# A minibinder against an actinomycete DUF3263 protein

Target, a DUF3263 domain-containing protein from Actinomycetes (possibly one domain of it): MALSQLDLAVLAVERRTFRRRGEKEQAVRDELDLSATRYYQRLNALLDDPEALAADPVLVGRLRRLRDERTAGRDLDVGPAPRGQRDDRQDPPG

Starting minibinder, 67 residues: SDEIEAIVDRILERFLQAASRIIDEEAAEAEDGDEEEIQRLEDRFLEFVFMPQYDLERLRRFLNSLQ

The predicted pose of the binder on its target:
């Protein structure tokens, strides 16, 4: 199913860089007529839409990874230990 | 159910406000023109934003199942 105009606008905002979150929230309010809460709820749902991935695979793929790394980090706490790449250095002076 | 949705919305709003403050404080310390650091801070903000929605969605489903 094709993305709505609002969904396309959400992707367009995510392609932009804002130094302050208040500036992003103001742009979202002014351009999309959404509160920050509604915007991020919509963004989160949009990432699960296959049409969003098709529209911008690089952006949506990266955002999905950011979301999944948070979840995967939780799951990794119960999985096998990593191959010891951290804490294997012992630098403290004796 | 309307009460559950209002509670979930309020929690997310409070979380977004706190995450925004934290990230903006770090961004204010970034060097001028350091676009890579600003992008990294944006990514960290998005991680913060996605985390509570996942847990809140599970909480919403659980509470609704109890009626």
């Amino acid at each position: 199913m094709a993305l709505s105009q609002l969904d396309l606008a959400v992707l367009a905002v995510e392609r932009r860089t804002f130094r302050r979150r208040g500036e992003k929230e103001q742009a979202v309010r002014d351009e999309l007529d959404l509160s920050a809460t509604r915007y991020y709820q919509r963004l989160n749902a949009l990432l699960d839409d296959p049409e969003a991935l098709a529209a911008d695979p690089v952006l949506v793929g990266r955002l999905r990874r950011l979301r999944d790394e948070r979840t995967a980090g939780r799951d990794l706490d119960v999985g096998p230990a990593p191959r010891g790449q951290r804490d294997d250095r012992q630098d403290p002076p004796g | 159910s309307d009460e559950i949705e209002a509670i979930v919305d309020r929690i997310l709003e409070r979380f977004l406000q706190a995450a925004s403050r934290i990230i903006d404080e770090e961004a204010a310390e970034a060097e001028d023109g350091d676009e890579e650091e600003i992008q990294r801070l944006e990514d960290r903000f998005l991680e913060f934003v996605f985390m509570p929605q996942y847990d809140l969605e599970r909480l919403r489903r659980f509470l609704n199942s109890l009626q």

The site was mostly helical, with hydrophobic side chains such as the target's Tyr40, Leu43, Leu47 and Leu66 lying among many arginines. Binder helix 1 ran past target Ala36, Thr37 and Gln41 toward Arg20 and Arg21, while helix 2 extended from target Arg21 across Tyr40 to Leu66, Arg70 and Arg74. All structures and binding outcomes here were computed, and none was measured.

Substitutions always refer to the binder. Each mutant was made from the best design so far and compared with it.

## Around target Tyr40 and Arg21

Leu16Phe + Phe45Glu made predicted binding much weaker. Binder Leu16 had packed against target Ala36, Thr37 and Tyr40, and binder Phe45 against Arg21 and Tyr40. The mutant had no reliable pose. Crowding at position 16 or a charge replacing the ring at 45 could each have disturbed the packing around the target's tyrosine.

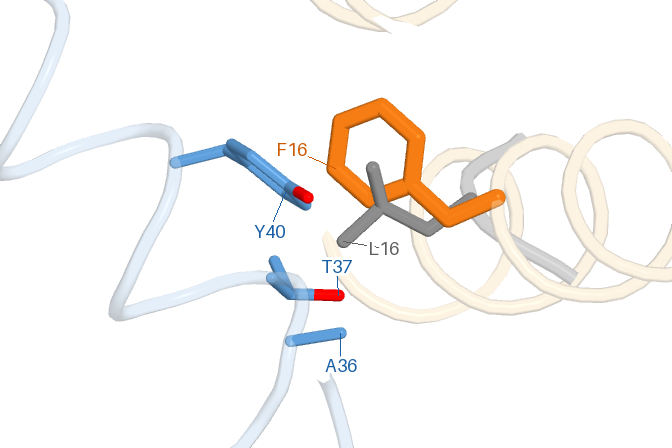
Leu16Phe beside target Ala36, Thr37 and Tyr40, with the old side chain gray, the new one orange and target residues blue. In every panel, a dashed line is a polar contact in that particular model; the text counts only contacts that most of the models share.

With Glu42His + Glu47Asp, predicted binding was weaker. Binder His42 packed and hydrogen-bonded with target Phe18 and Arg21, but gave up the glutamate's salt bridge to Arg21. Binder Asp47 left target Leu66 for a salt bridge with Arg70, and several contacts elsewhere disappeared. The new interactions apparently did not repay the losses, though neither substitution was tested alone.

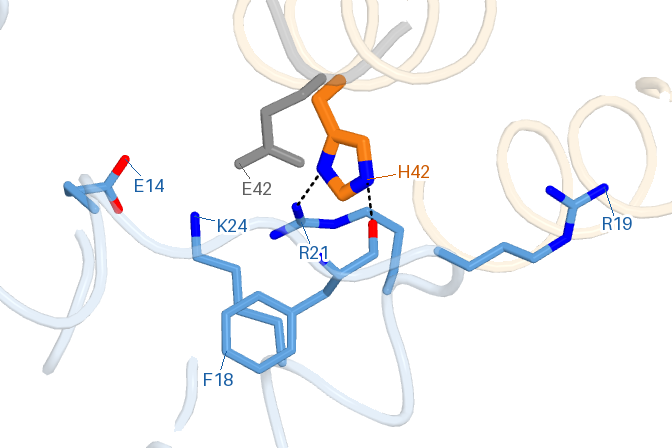
Glu42His with target Phe18, Arg21 and their neighbors.

Asp24Lys + Ile38Leu + Val49Leu weakened predicted binding greatly. Binder Asp24 had lain against target Arg20 and Arg21, hydrogen-bonding to the latter's backbone. Binder Ile38 had grazed the target loop at residues 17–19, and Val49 had rested on target Tyr40. No dependable pose emerged. A lysine beside two arginines was a plausible cause, but the leucines may have contributed.

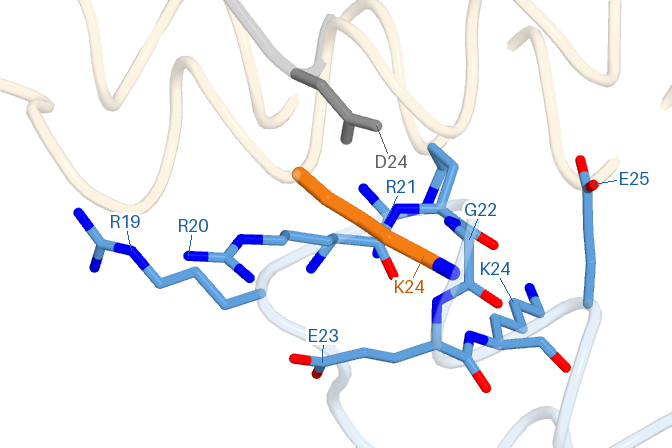
Asp24Lys laid onto the earlier design's pose, near target Arg20, Arg21 and Glu25.

Predicted binding was also much weaker for Leu16Ile + Asp24Gln, whose placement on the target was uncertain. Isoleucine branches closer to the backbone and may have fitted poorly against target Ala36, Thr37 and Tyr40. Glutamine removed the negative charge next to target Arg20 and Arg21. Either change could have been responsible.

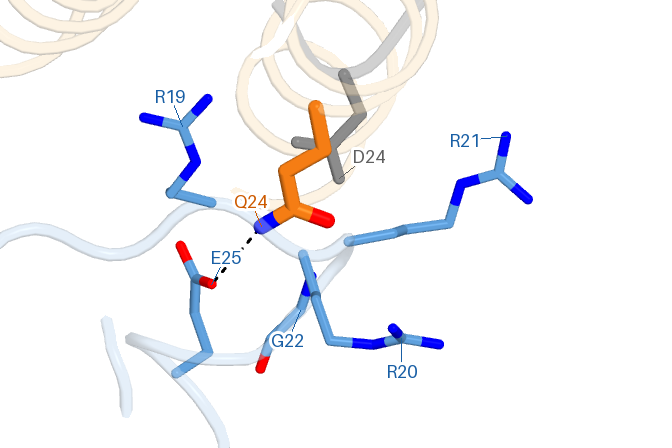
Asp24Gln beside target Arg20, Arg21 and Gly22.

## Helix 2, from target Leu66 to Arg74

Glu35Leu + Leu46Gln gave weaker predicted binding. Binder position 35 had no lasting target contact in either form. At 46, leucine's packing on target Leu66 was exchanged for a hydrogen bond to target Glu14, while binder Asp32 gained a salt bridge to target Arg19. The lost hydrophobic contact seemed the likelier cause.

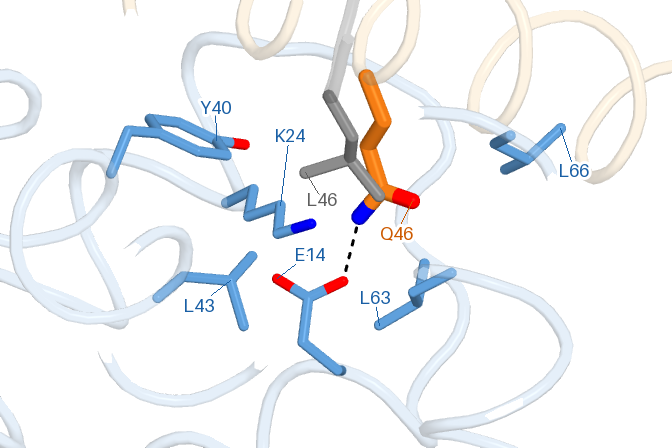
Leu46Gln among target Glu14, Tyr40, Leu63 and Leu66.

Asp55Glu left predicted binding about the same, and the starting design stayed in place. Binder Asp55 had formed a salt bridge with target Arg74, whereas the longer glutamate found no steady partner. That ion pair therefore appeared to contribute little.

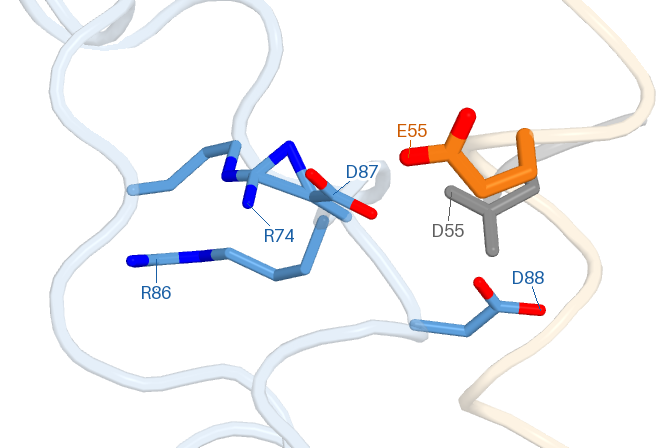
Asp55Glu near target Arg74 and Arg86, with the old binder laid onto the new pose.

For Glu13Asp + Glu42Val + Phe50Gly, predicted binding fell sharply, and the complex could not be modelled with confidence. Binder Glu13 had only brushed target Thr37, but Glu42 had paired with target Arg21, and Phe50 had packed against target Leu43, Asn44, Leu47 and Arg67. Valine cannot form that salt bridge, and glycine both removes the ring and tends to destabilize helices.

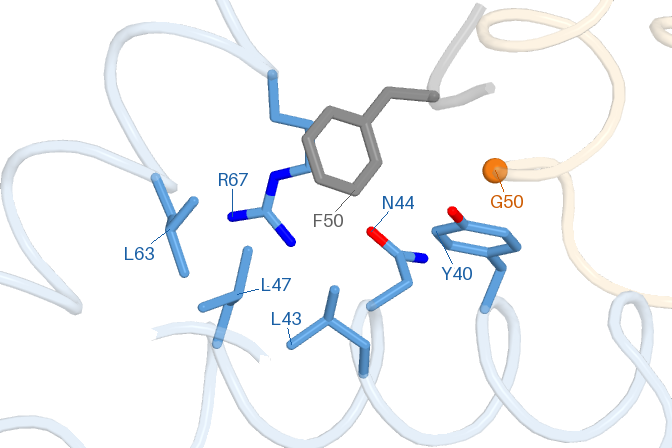
Phe50Gly with target Leu43, Asn44, Leu47 and Arg67.

Phe50Leu on its own weakened predicted binding. The leucine still reached target Leu43, Asn44, Leu47 and Arg67, so the change of partners could not explain it: there was none. Presumably the larger, flat ring filled this largely hydrophobic patch more completely.

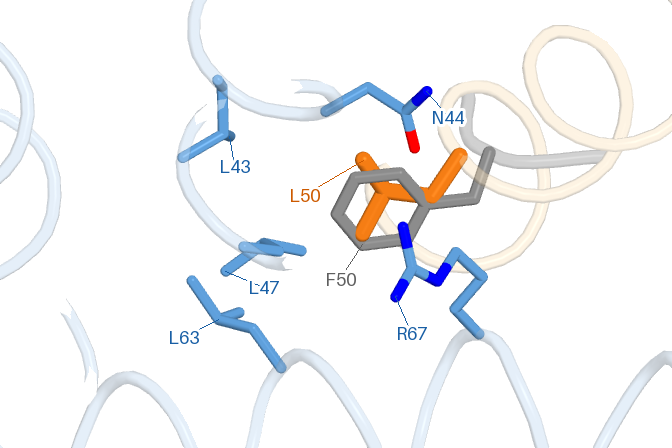
Phe50Leu against target Leu43, Asn44, Leu47 and Arg67.

## The binder loop and the charged margins

Ala30Val strengthened predicted binding and became the best design so far. Ala30, in the loop between the binder's helices, had made no consistent target contact, whereas Val30 hydrogen-bonded through its backbone to target Arg19. The branched side chain may have helped indirectly, by favoring a loop shape that presented the backbone to the arginine.

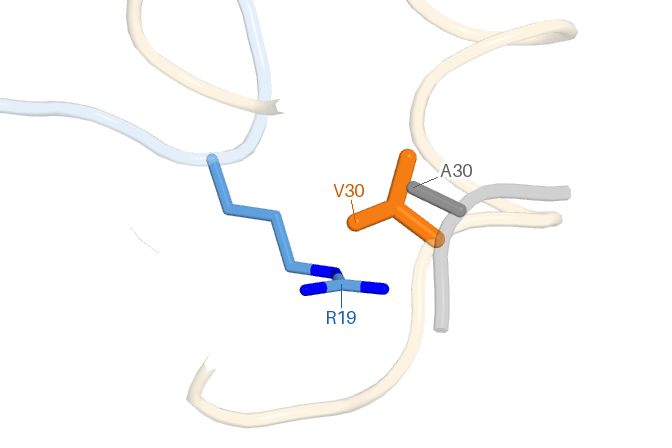
Ala30Val next to target Arg19.

Glu47Arg made no appreciable difference to predicted binding and was not kept. In the Val30 design, binder Glu47 formed a salt bridge with target Arg70 but sat near the like-charged Glu69. Arginine paired with Glu69 instead, and both side chains packed on target Leu66 and Arg70. With a partner of each sign available, this position seemed to accept either charge.

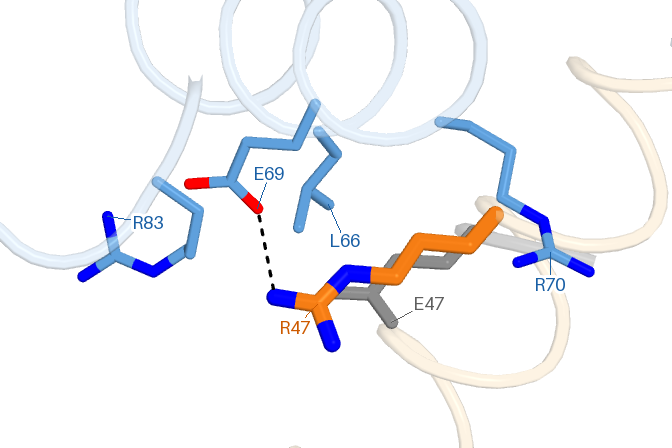
Glu47Arg with target Leu66, Glu69 and Arg70.

Glu13Arg + Asp32Leu + Phe45Val produced much weaker predicted binding, with no trustworthy pose. Binder Glu13 had been marginal to target Thr37, Asp32 had paired with target Arg19, and Phe45 had packed on target Arg21 and Tyr40. The mutant shrank that ring to a small branched group and became less negative opposite an arginine-rich surface. These effects could not be separated.

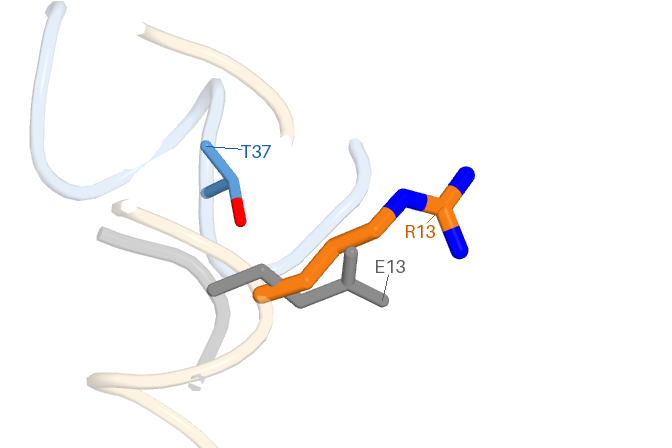
Glu13Arg near target Thr37, laid onto the earlier design's pose.

Asp24Gln + Ala27Tyr + Glu42Phe likewise left predicted binding far weaker and the binding mode unresolved. Binder Asp24 and Glu42 had both engaged target Arg21, and Glu42 had also contacted target Thr17 and Phe18. Binder Ala27 had made a backbone hydrogen bond to target Arg19. Removing both acids while adding two bulky rings probably suited this basic region poorly.

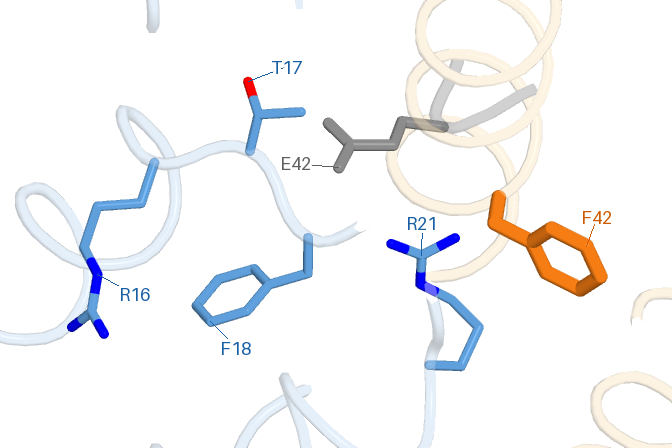
Glu42Phe laid onto the earlier design's pose, near target Thr17, Phe18 and Arg21.

After Asp24Glu, predicted binding was essentially unchanged, so aspartate was retained. The glutamate kept the packing and backbone hydrogen bond with target Arg21 but no longer packed on Arg20, and binder Ser20 lost its packing on Arg21. Set beside the lysine and glutamine mutants, this suggested that charge mattered more than length here, although those mutants carried other substitutions.

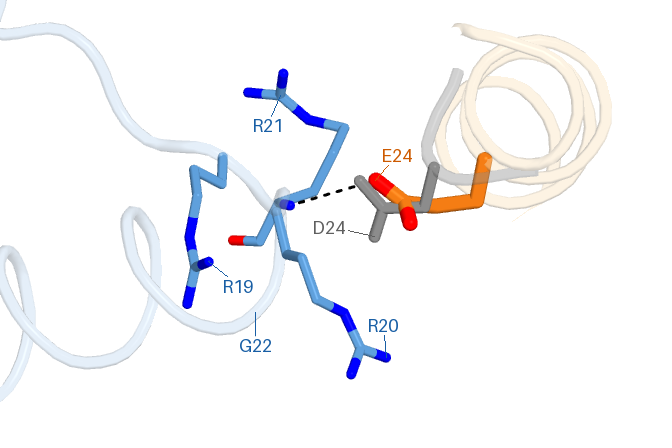
Asp24Glu beside target Arg20 and Arg21.

Asp2Pro + Asp32Glu + Arg60Lys gave stronger predicted binding, and all three were carried forward. Binder positions 2 and 60 had no persistent target contact before or after. Glu32 only skimmed target Arg19, where aspartate had made a salt bridge, while binder Phe48 began packing on target Arg70. The contacts offered no clear explanation for the gain.

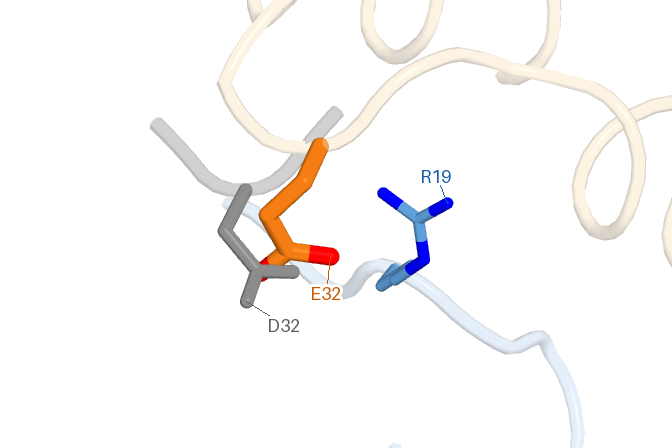
Asp32Glu near target Arg19.

## The two helices around target Tyr40

Predicted binding was much weaker with Glu13Ala + Ile23Trp + Leu46Tyr. Binder position 13 still just brushed target Thr37, and Trp23 packed on target Arg21, which isoleucine had scarcely reached. Binder Tyr46 kept the contact with target Leu66, added packing on Glu14, Tyr40 and Leu63, and hydrogen-bonded to Glu14 and Lys24.

However, binder Asp24, Ile38 and Glu47 lost their packing on target Arg21, Arg19 and Leu66, respectively. The large rings may have made their own contacts at their neighbors' expense.

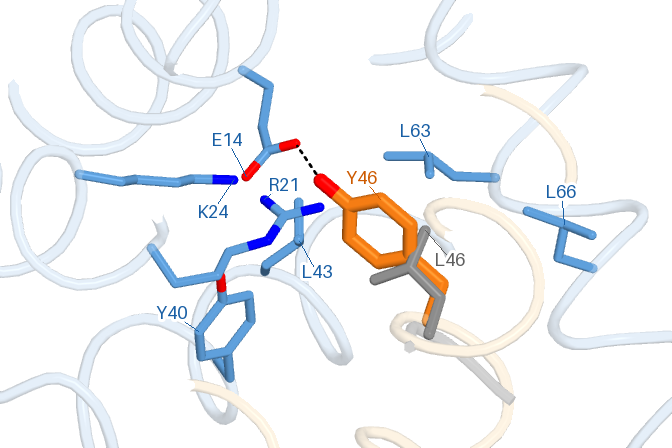
Leu46Tyr among target Glu14, Lys24, Tyr40 and Leu66, with the old binder laid onto the new pose.

Leu12Phe + Ala19Gly + Met51Ala yielded stronger predicted binding and became the best design so far. Binder Phe12 kept leucine's contacts with target Thr37 and Gln41 and also reached Tyr40. Binder position 19 stayed out of steady contact, and Ala51 packed on target Arg70 as methionine had. Binder Glu47 lost its salt bridge to that arginine, and Phe48 its packing. The added aromatic contact was a plausible, but unisolated, source of the gain.

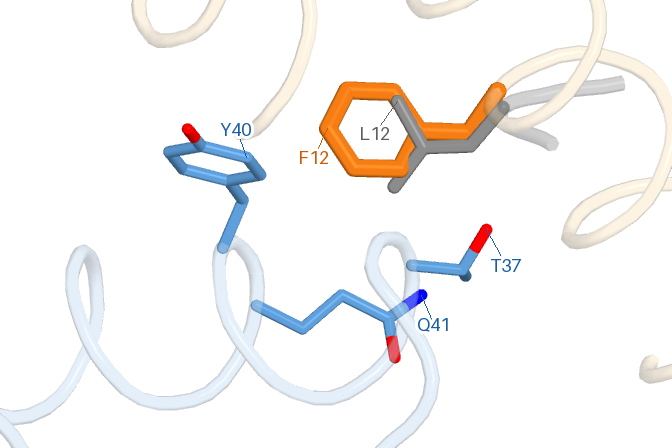
Leu12Phe against target Thr37, Tyr40 and Gln41.

Asp9Glu + Phe12Met + Ala28Ile made predicted binding far weaker and yielded no credible pose. Binder Asp9 had formed a salt bridge with target Arg38 and a hydrogen bond with Gln41, beside Phe12's packing on Thr37, Tyr40 and Gln41. Binder Ala28 had lightly touched target Arg19. A longer acid and a flexible methionine may have loosened this end of helix 1, though the added bulk at 28 could also have interfered.

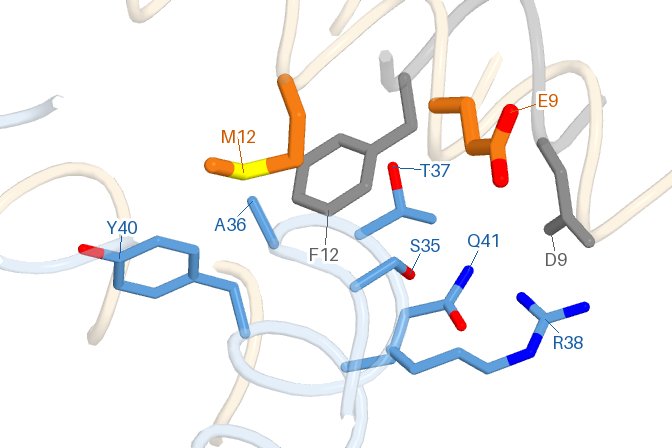
Phe12Met and Asp9Glu laid onto the earlier design's pose, near target Thr37, Arg38, Tyr40 and Gln41.

With Arg44Lys + Pro52Ser, predicted binding grew stronger, and both substitutions were kept. Neither binder position held a steady target contact in either form. Elsewhere, binder Ile23 packed on target Arg21, Phe50 shifted from target Asn44 toward Leu66, and Gln53 gained a hydrogen bond to target Asn44. Proline lacks the amide hydrogen that a helix uses, so replacing it may have let helix 2 settle better, although the lysine's part was unknown.

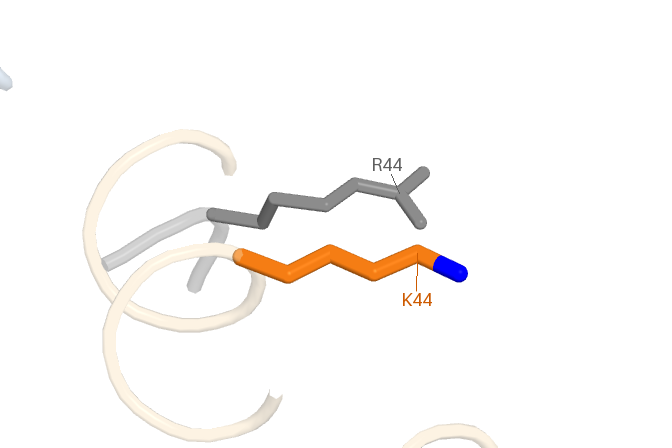
Arg44Lys, with no target residue close enough to be drawn.

## The assembled interface

The best design overall carried Asp2Pro + Leu12Phe + Ala19Gly + Ala30Val + Asp32Glu + Arg44Lys + Met51Ala + Pro52Ser + Arg60Lys. Its predicted binding was much stronger than that of the starting design, and its interface was modelled with confidence.

Final sequence: SPEIEAIVDRIFERFLQAGSRIIDEEAAEVEEGDEEEIQRLEDKFLEFVFASQYDLERLKRFLNSLQ

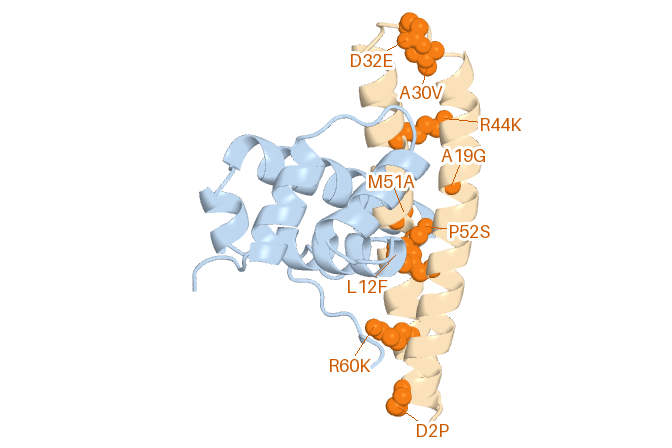
The whole final complex, with the target pale blue, the binder pale orange and side chains that differ from the start as orange spheres.

The predictions favored a hydrophobic center, with binder Phe12, Leu16, Phe45, Leu46 and Val49 gathered around target Tyr40 and Leu46 also reaching Leu66. Binder position 50, facing target Leu43, Leu47, Leu66 and Arg67, did better with phenylalanine than with leucine. Binder Gln53 added hydrogen bonds to target Asn44 and the Tyr40 backbone.

Around this center, the favored designs placed acids opposite target arginines: binder Asp9 at Arg38, Asp24 and Glu42 at Arg21, and Asp43 at Arg62. Binder position 47 accepted glutamate or arginine, and the salt bridge at 55 appeared dispensable. Valine was favored at loop position 30, where the binder backbone met target Arg19.

The predictions argued against removing the acids at binder positions 24 and 42, shrinking Phe45 or Phe50, and replacing Leu46 with a polar or bulkier residue, even one that added contacts. Apart from Phe50Leu, these cautions rested on mutants with several substitutions, so they were less certain for any single position.